# Nanobody variants against ATP synthase subunit delta

The target was ATP synthase subunit delta from Bacillota.

Target sequence: MAGIAAKSYSDALFTLAQEEQKLDAFKADLCMMDEQLKAYPDFMRVLTHPKIHKEEKKQTLASVFGSEVNHMVLNFAKLLIDKSRFQSFHDITREFVKQYNKVNNIEVAHVRTAKKLDAAEITRLKSMLEKKLLKTVELKIQEDPDLLAGLRIKINDMVLDNTARSRMDNLKQLAQSEPVQES

Starting nanobody, numbered sequentially along the chain: EVQLVESGGGLVQPGGSLRLSCAASGFTLLLYRMSWVRQAPGKGLEWIGRIILPFPPKYNPSLESLVTISRDNSKNTLYLQMNSLRAEDTATYYCARLIAYERDYRTYLRMDVWGQGTTVTVSS

A model of the two together, with the target as the first chain:
């Protein structure tokens, strides 16, 4: 039930964004709003609270985001308040971003790393993946000290693994041949 | 009736500290964008900062190290803490409620409710 409603709202918003030639702006605005709502759960509780009047919720949205987001995105958020569907905002944003990535040939790479990557390392990793996949790549990086060393990359169902375990296996192969390095 | 009442002003020595209060009635302060502004004698209005859920307060960069905005939701009251006061901080201090409105498909903010102000004098 919630998934069907979220897809319907996302599809309508995506169509509007295409008609207005503002896909990039809509995506940026939705993502910024979604990040704030995730970072501040009390804000989501206010916007979905049954005892707060819908007009006050819409006034709050306009006061917080009105100068920061496209007016059509703001009006969409107000529509979700009117329909008592604002709790679906994250799901709607996620569906919008999925459609956006499909249309723009973007692949999301989830990177778990033993140690923090500097900007040069991030740039090299992004370039390597883009060359290998022939797609634009967006990196989502998370530090995971449990990896001991190296990094693990997940893109859809594919995993590229250059962790300490993978390096030990590569050393066994080095005794017989050149190692194959993935990163 | 929607009303804002500032208090806590007075005479302060340079280097001193002062906390101003803004009591709100007729509306729930937590739900609105609130600002502090001041007006020095013979000068225009100067924005000090604002507070709105869910963000931390934001300040005029020239005043950021000197001021802190906070609120107490149980008392429906807004505060302005000022430290290291200087003679140039002598002014009437106002709190204001802001509302959003749309014009020409753009969202604007206006101050729709003001307090009477409280006067701070910093004198050596």
């Amino acid at each position: 039930m919630a998934g069907i409603a979220a897809k319907s709202y996302s599809d309508a918003l995506f169509t509007l964004a295409q008609e207005e030639q503002k896909l990039d702006a809509f995506k940026a605005d939705l993502c910024m709003m979604d990040e704030q709502l995730k970072a501040y759960p009390d804000f989501m509780r206010v916007l979905t609270h049954p005892k707060i009047h819908k007009e006050e919720k819409k006034q709050t949205l306009a006061s917080v985001f009105g100068s920061e987001v496209n007016h059509m995105v703001l009006n969409f958020a107000k529509l979700l308040i009117d329909k008592s569907r604002f709790q679906s905002f994250h799901d709607i944003t996620r569906e919008f971003v999925k459609q956006y990535n499909k249309v723009n040939n973007i692949e999301v790479a989830h990177v778990r790393t033993a140690k923090k990557l500097d900007a040069a390392e991030i740039t090299r990793l992004k370039s390597m993946l883009e060359k290998k996949l022939l797609k634009t790549v967006e990196l989502k990086i998370q530090e995971d000290p449990d990896l001991l060393a190296g990094l693990r990359i997940k893109i859809n169902d594919m995993v590229l693994d250059n962790t300490a375990r993978s390096r030990m296996d590569n050393l066994k192969q080095l005794a017989q041949s050149e190692p194959v390095q993935e990163s | 009736e929607v009303q804002l009442v500032e208090s806590g002003g007075g005479l302060v020595q340079p280097g001193g500290s002062l906390r101003l209060s803004c009591a709100a009635s007729g509306f729930t302060l937590l739900l609105y964008r609130m600002s502090w502004v001041r007006q020095a004698p013979g000068k225009g209005l100067e924005w000090i900062g604002r507070i709105i859920l869910p963000f931390p307060p934001k300040y005029n960069p020239s005043l950021e190290s000197l001021v802190t905005i906070s609120r107490d939701n149980s008392k429906n009251t807004l505060y302005l803490q000022m430290n290291s006061l200087r003679a140039e901080d002598t002014a009437t201090y106002y709190c204001a409620r802001l509302i959003a409105y749309e014009r020409d498909y753009r969202t604007y903010l206006r101050m729709d409710v003001w307090g009477q102000g409280t006067t701070v004098t910093v004198s050596s």

All structures and outcomes were computed by structure prediction rather than measured.

## Y32N and L53N

The variant combining Y32N in CDR1 with L53N in CDR2 ranked worse than the starting sequence, which remained the working design. Binder Y32 had grazed target E56 and Q59, and L53 had grazed target F43 and V64. With small, polar asparagines at both positions, the nanobody could not be placed confidently. Either larger side chain may have mattered more than its light contacts suggested.

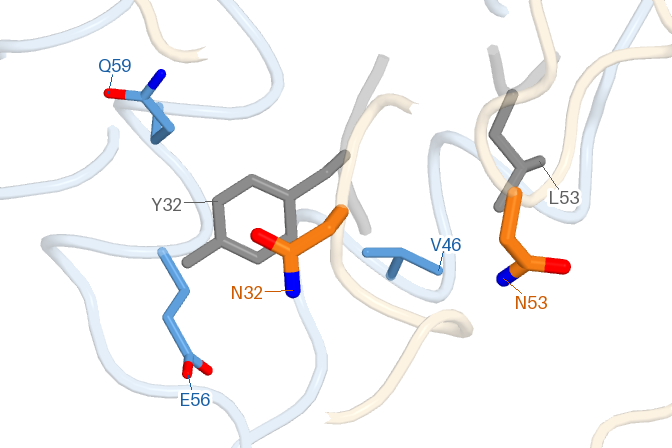
L53N and Y32N beside target V46, E56 and Q59, with old side chains in gray, new ones in orange and target residues in blue. In every panel, a dashed line is a polar contact in that particular model; some don't hold up in repeat predictions, and the text doesn't count them.

## L98T and Y105F

Together, the CDR3 substitutions L98T and Y105F left predicted affinity about the same and were not kept. Binder L98 had brushed target S63, and threonine brushed both S63 and Q59. Phenylalanine lay against target H71 as tyrosine had, suggesting that the hydroxyl was dispensable.

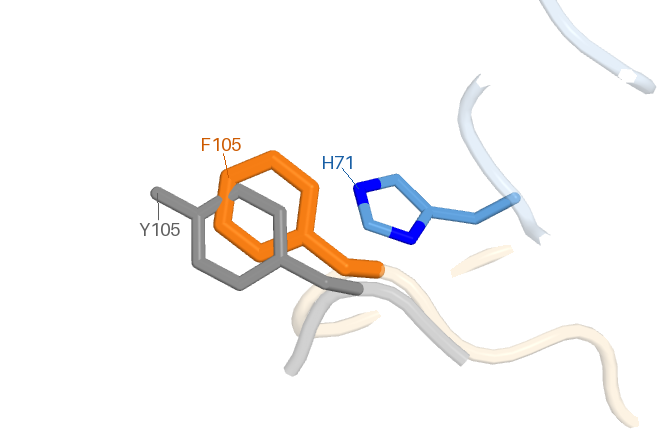
Y105F beside target H71.

## Y105P

Predicted affinity fell with Y105P. Tyrosine had rested on target H71, whereas the proline variant had no reliable binding mode. Proline removes the aromatic ring and constrains the backbone, and either effect could have unsettled CDR3.

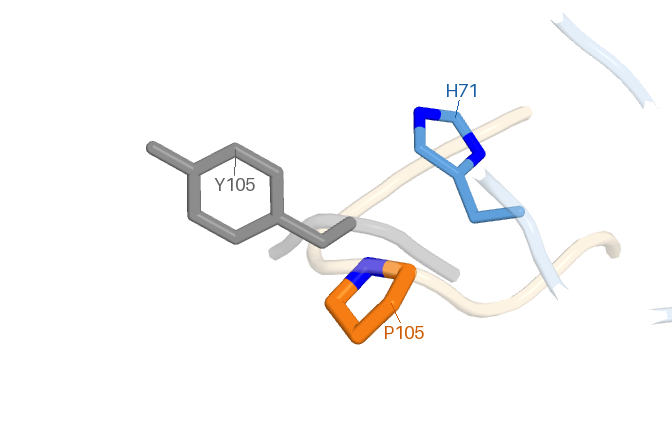
Y105P with target H71.

## Y32D and L109F

Pairing Y32D with L109F in CDR3 was expected to hurt binding. The original residues made only light contact, Y32 with target E56 and Q59 and L109 with target S63, and the variant's placement was uncertain. Aspartate may have been repelled by E56, although the bulkier phenylalanine could also have been responsible.

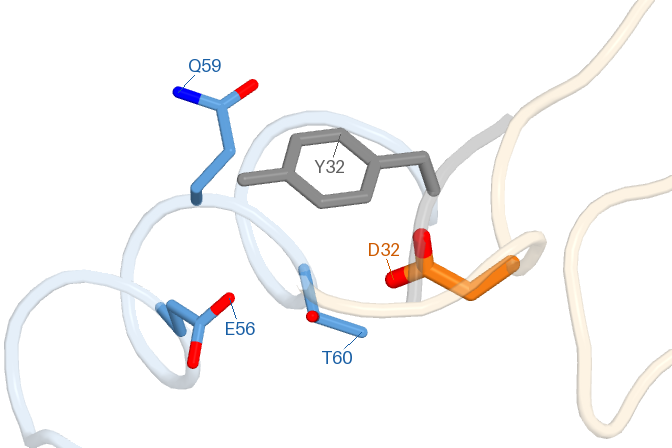
Y32D laid onto the earlier design's pose, with target E56, Q59 and T60.

## L31K

The CDR1 substitution L31K ranked lower than the working design. Leucine had packed against target V46 and E56 while its backbone hydrogen-bonded to target T60. Lysine gave no dependable pose despite the nearby glutamate, which suggested that nonpolar packing mattered more here than a complementary charge.

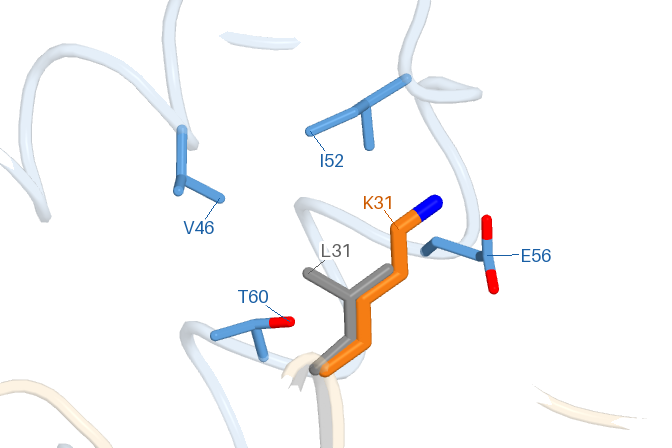
L31K superimposed on the earlier pose, with target V46, I52, E56 and T60.

## Y32S

On its own, Y32S lowered predicted affinity. Tyrosine had just reached target E56 and Q59, and with serine the complex could not be modelled confidently. This isolated a role for the tyrosine, whose ring perhaps covered that helix surface or supported the shape of CDR1.

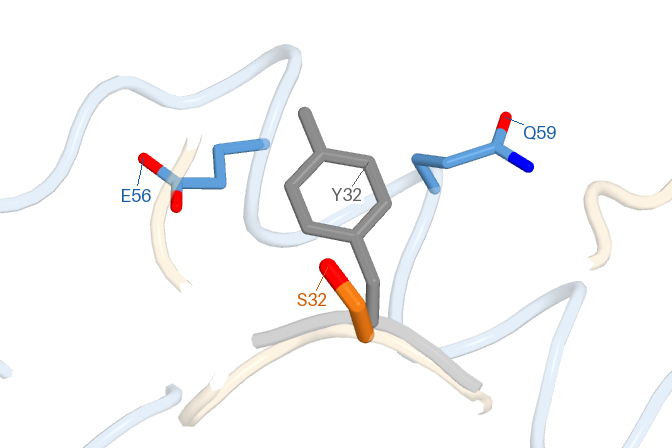
Y32S near target E56 and Q59.

## P54S

With P54S in CDR2, predicted affinity rose, and the variant became the working design. Proline had sat against target Y40, F43 and V64. Serine instead hydrogen-bonded to target D42 through both backbone and side chain. Binder F55 now packed against target Y40 and F43, and binder Y32 against target Q59. Removing proline plausibly let the loop engage the aspartate while phenylalanine took over the aromatic patch.

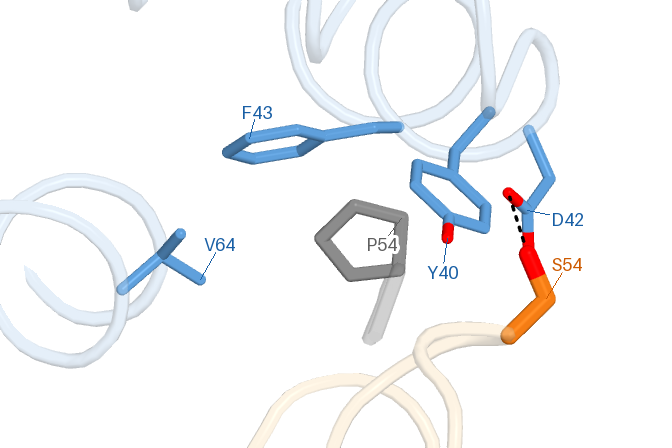
P54S among target Y40, D42, F43 and V64.

## R33V and S54T

Adding R33V in CDR1 and S54T produced a variant that ranked higher, and both were carried forward. Arginine had lain against target S63 and hydrogen-bonded to its backbone, whereas valine only skimmed it. Threonine packed against target D42 in place of serine's hydrogen bonds.

Elsewhere, binder L53 gained packing against target V46, while F55 lost its contact with target Q36 and A100 its backbone hydrogen bond to target Q59. A closer nonpolar fit may have outweighed the lost bonds, but neither substitution could be credited separately.

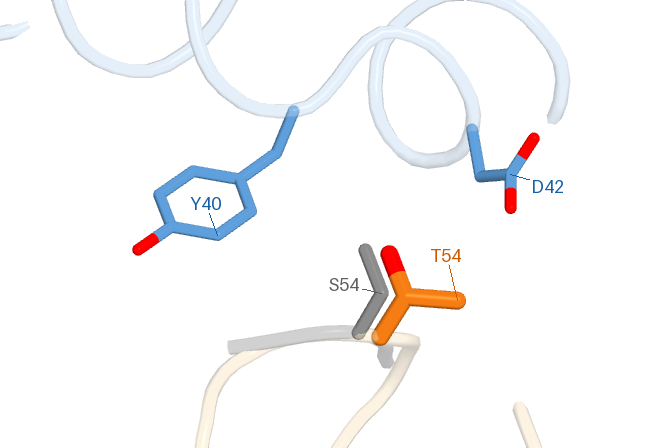
S54T beside target Y40 and D42.

## A100G

A100G in CDR3 ranked far worse than the new working design. Alanine had rested against target A62, and the glycine variant could not be positioned reliably. Losing the methyl group probably removed a close contact, loosened the loop, or both.

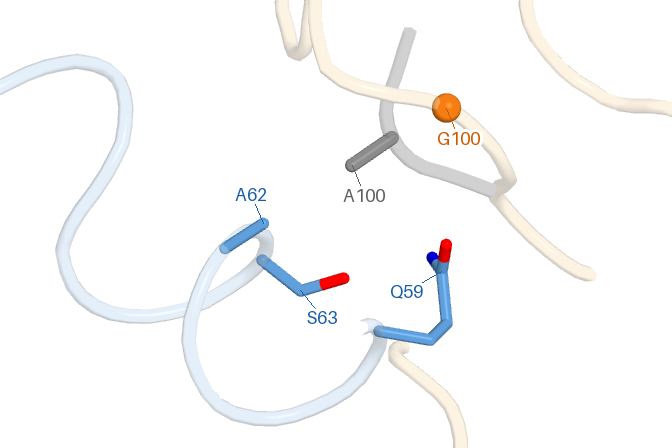
A100G laid onto the earlier pose, with target Q59, A62 and S63.

## T107D

Predicted affinity fell sharply with T107D in CDR3. Threonine had packed against target G66, where the absence of a side chain allows a close approach to the backbone. No confident arrangement emerged with aspartate, whose charge may have been costly to bury there.

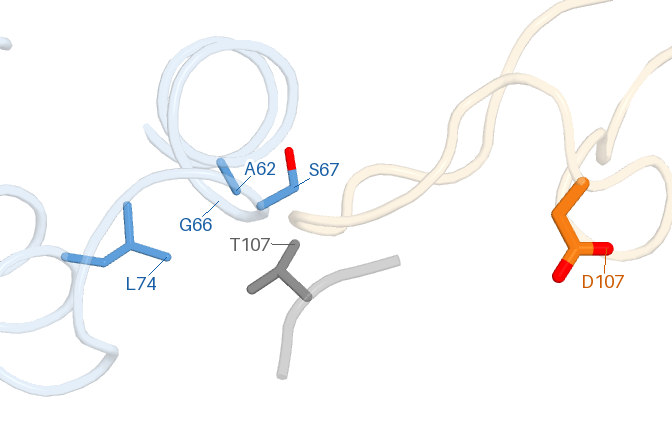
T107D superimposed on the earlier pose, with target A62, G66, S67 and L74.

## L53K and L109F

The combination of L53K and L109F was expected to hurt binding severely. In the working design, binder L53 packed against target F43, V46 and T60, and L109 against target S63. The variant had no trustworthy pose. Lysine seemed poorly suited to that largely hydrophobic patch, though its effect could not be separated from that of L109F.

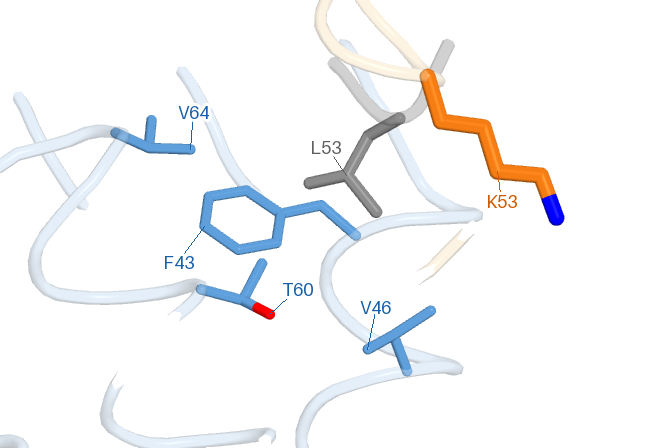
L53K laid onto the earlier pose, with target F43, V46, T60 and V64.

## L53Y

Alone, L53Y ranked far lower. Tyrosine kept leucine's contacts with target F43 and V46, but exchanged T60 for packing on D42 and a hydrogen bond to its backbone. Meanwhile, binder L31 lost its packing against target V46, and Y32 its hydrogen bond to target E56. The larger ring apparently made its own contacts at the expense of CDR1.

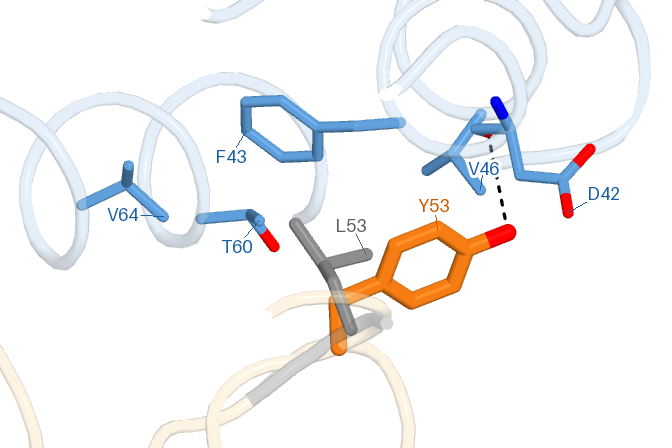
L53Y among target D42, F43, V46, T60 and V64.

## I52T and A100Y

A large fall in predicted affinity followed I52T in the binder's CDR2 together with A100Y. Isoleucine had packed against target V64, which threonine scarcely reached. Tyrosine retained alanine's contact with target A62 and extended to Q59.

Binder L53 lost its packing against target V46 and T60, T54 moved from target D42 to Q36 and Y40, and V33 settled against target S63. Either substitution might have shifted CDR2 away from its preferred fit.

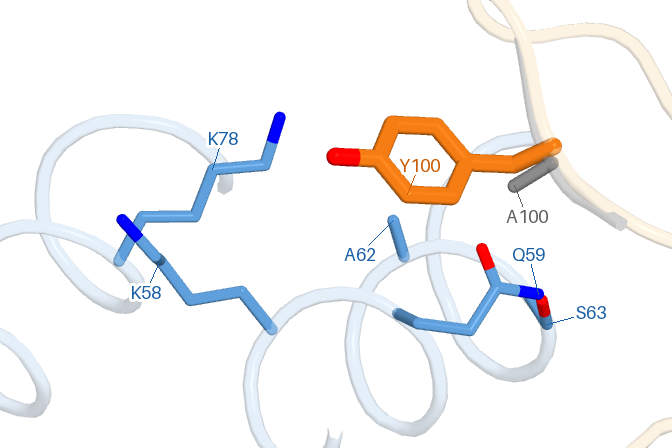
A100Y with target K58, Q59, A62, S63 and K78.

## T54N and I99V

The variant carrying T54N and the CDR3 substitution I99V ranked worse. Asparagine replaced threonine's packing on target D42 with a hydrogen bond, and valine lay against target Q59 as isoleucine had. These contacts did not clearly explain the decline.

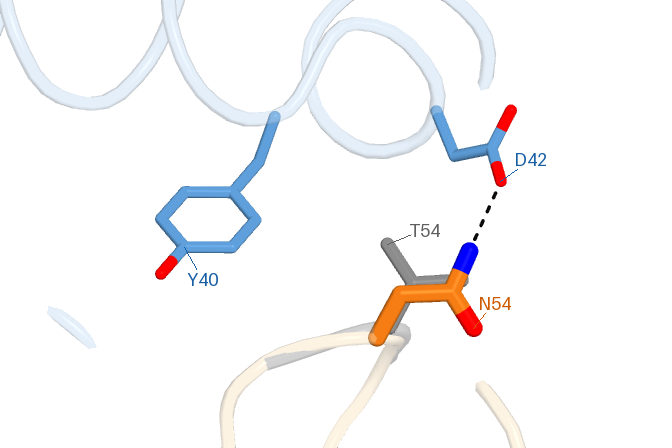
T54N beside target Y40 and D42.

## L31Y

L31Y lowered predicted affinity greatly. In the working design, leucine fitted among target V46, I52 and E56, with its backbone hydrogen-bonded to target T60. Tyrosine left the nanobody's placement uncertain, possibly because its ring was too large for that space.

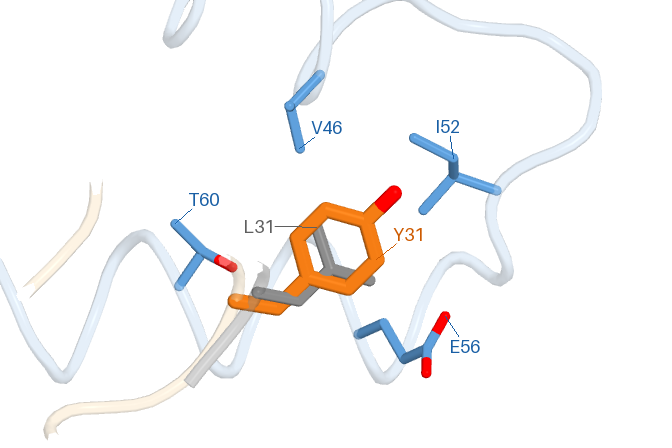
L31Y among target V46, I52, E56 and T60.

## L31D

At the same position, L31D ranked far worse. Leucine's packing against target V46, I52 and E56 gave way to an unreliable pose. Aspartate offers little nonpolar surface and would bring negative charge near E56. Taken with lysine and tyrosine, it pointed to a preference for a medium-sized aliphatic side chain.

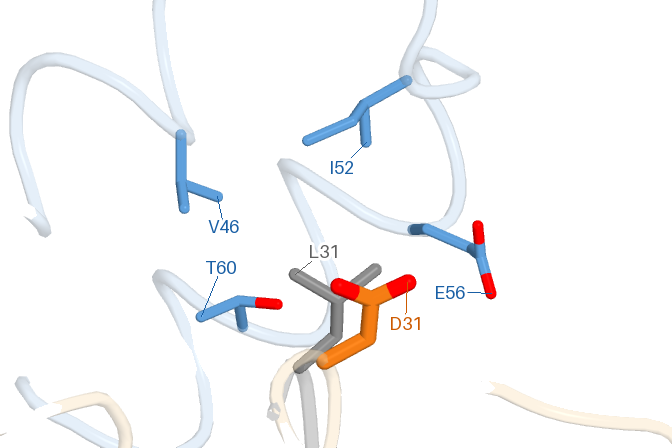
L31D superimposed on the earlier pose, with target V46, I52, E56 and T60.

## L30Y

The CDR1 substitution L30Y was expected to help binding and joined the working design. Leucine had made no consistent target contact, while tyrosine lightly touched target D42 and V46. Binder L53 lost its packing against V46. The ring may have covered the edge of the interface, but such faint contacts left the gain largely unexplained.

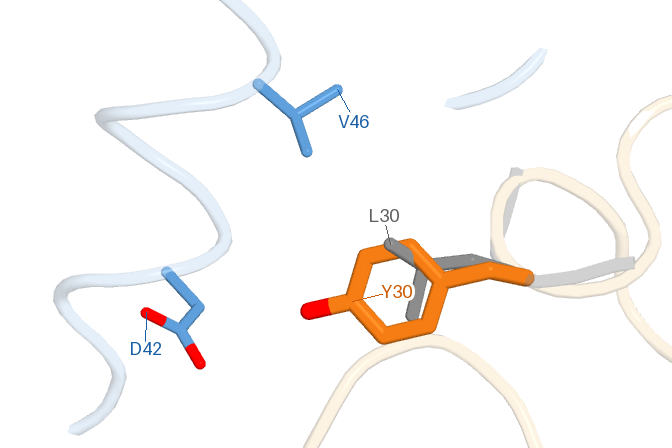
L30Y near target D42 and V46.

## Y105D and L109I

Predicted affinity fell when Y105D was combined with L109I, and neither was retained. Aspartate still lay against target H71, but isoleucine only grazed target S63, where leucine had packed. Binder I52 also lost its packing against target V64. Removal of the aromatic ring, altered branching at position 109, or both could have loosened the fit.

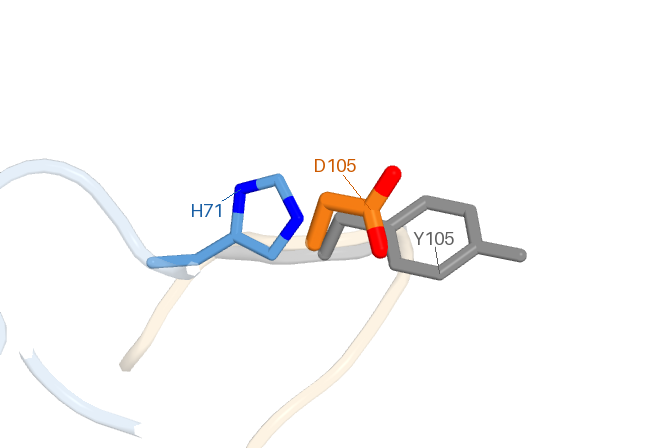
Y105D beside target H71.

## The design with L30Y, R33V and P54T

The best design overall carried L30Y, R33V and P54T, the last reached by way of serine. It ranked far better than the start, and its interface was predicted with moderate confidence.

Final sequence: EVQLVESGGGLVQPGGSLRLSCAASGFTLYLYVMSWVRQAPGKGLEWIGRIILTFPPKYNPSLESLVTISRDNSKNTLYLQMNSLRAEDTATYYCARLIAYERDYRTYLRMDVWGQGTTVTVSS

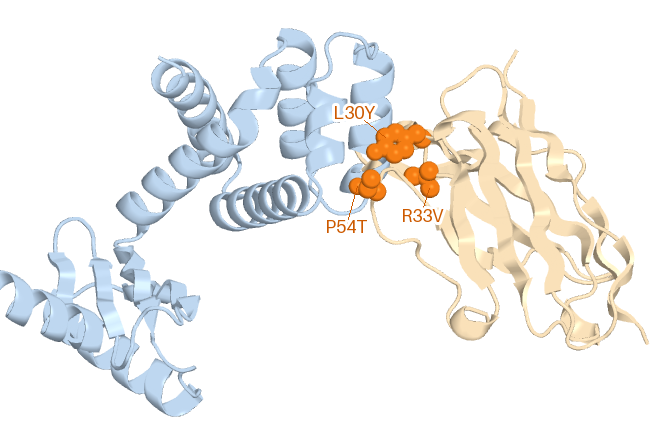
The whole final complex, with the target in pale blue, the binder in pale orange and side chains that differ from the start as orange spheres.

## What the predictions favored

In CDR1, the predictions favored leucine at binder position 31, packed against target V46 and I52 with its backbone bonded to T60. They also favored tyrosine at 32, which hydrogen-bonded to target E56 and lay against Q59. Tyrosine was preferred to leucine at the peripheral position 30.

CDR2 was best served by hydrophobic side chains: binder I52 on target V64, L53 on target F43 and T60, F55 on target Y40, F43 and V64, and P56 on target Y40. Of these, only L53 was varied alone. Position 54 favored a small hydroxyl-bearing residue facing target D42, either serine or, together with valine at 33, threonine.

In CDR3, the predictions favored alanine at 100 against target A62, an aromatic ring at 105 against target H71, and threonine at 107 against target G66 and L74. Binder I99 and L109 rested on target Q59 and S63 but were changed only alongside other residues, and the salt bridge from binder E102 to target K78 was never tested.

The predictions argued against charge or aromatic bulk at binder position 31, small polar residues at 32, tyrosine at 53, glycine at 100, proline at 105 and aspartate at 107. Preserving close packing generally appeared to matter more than adding a hydrogen bond.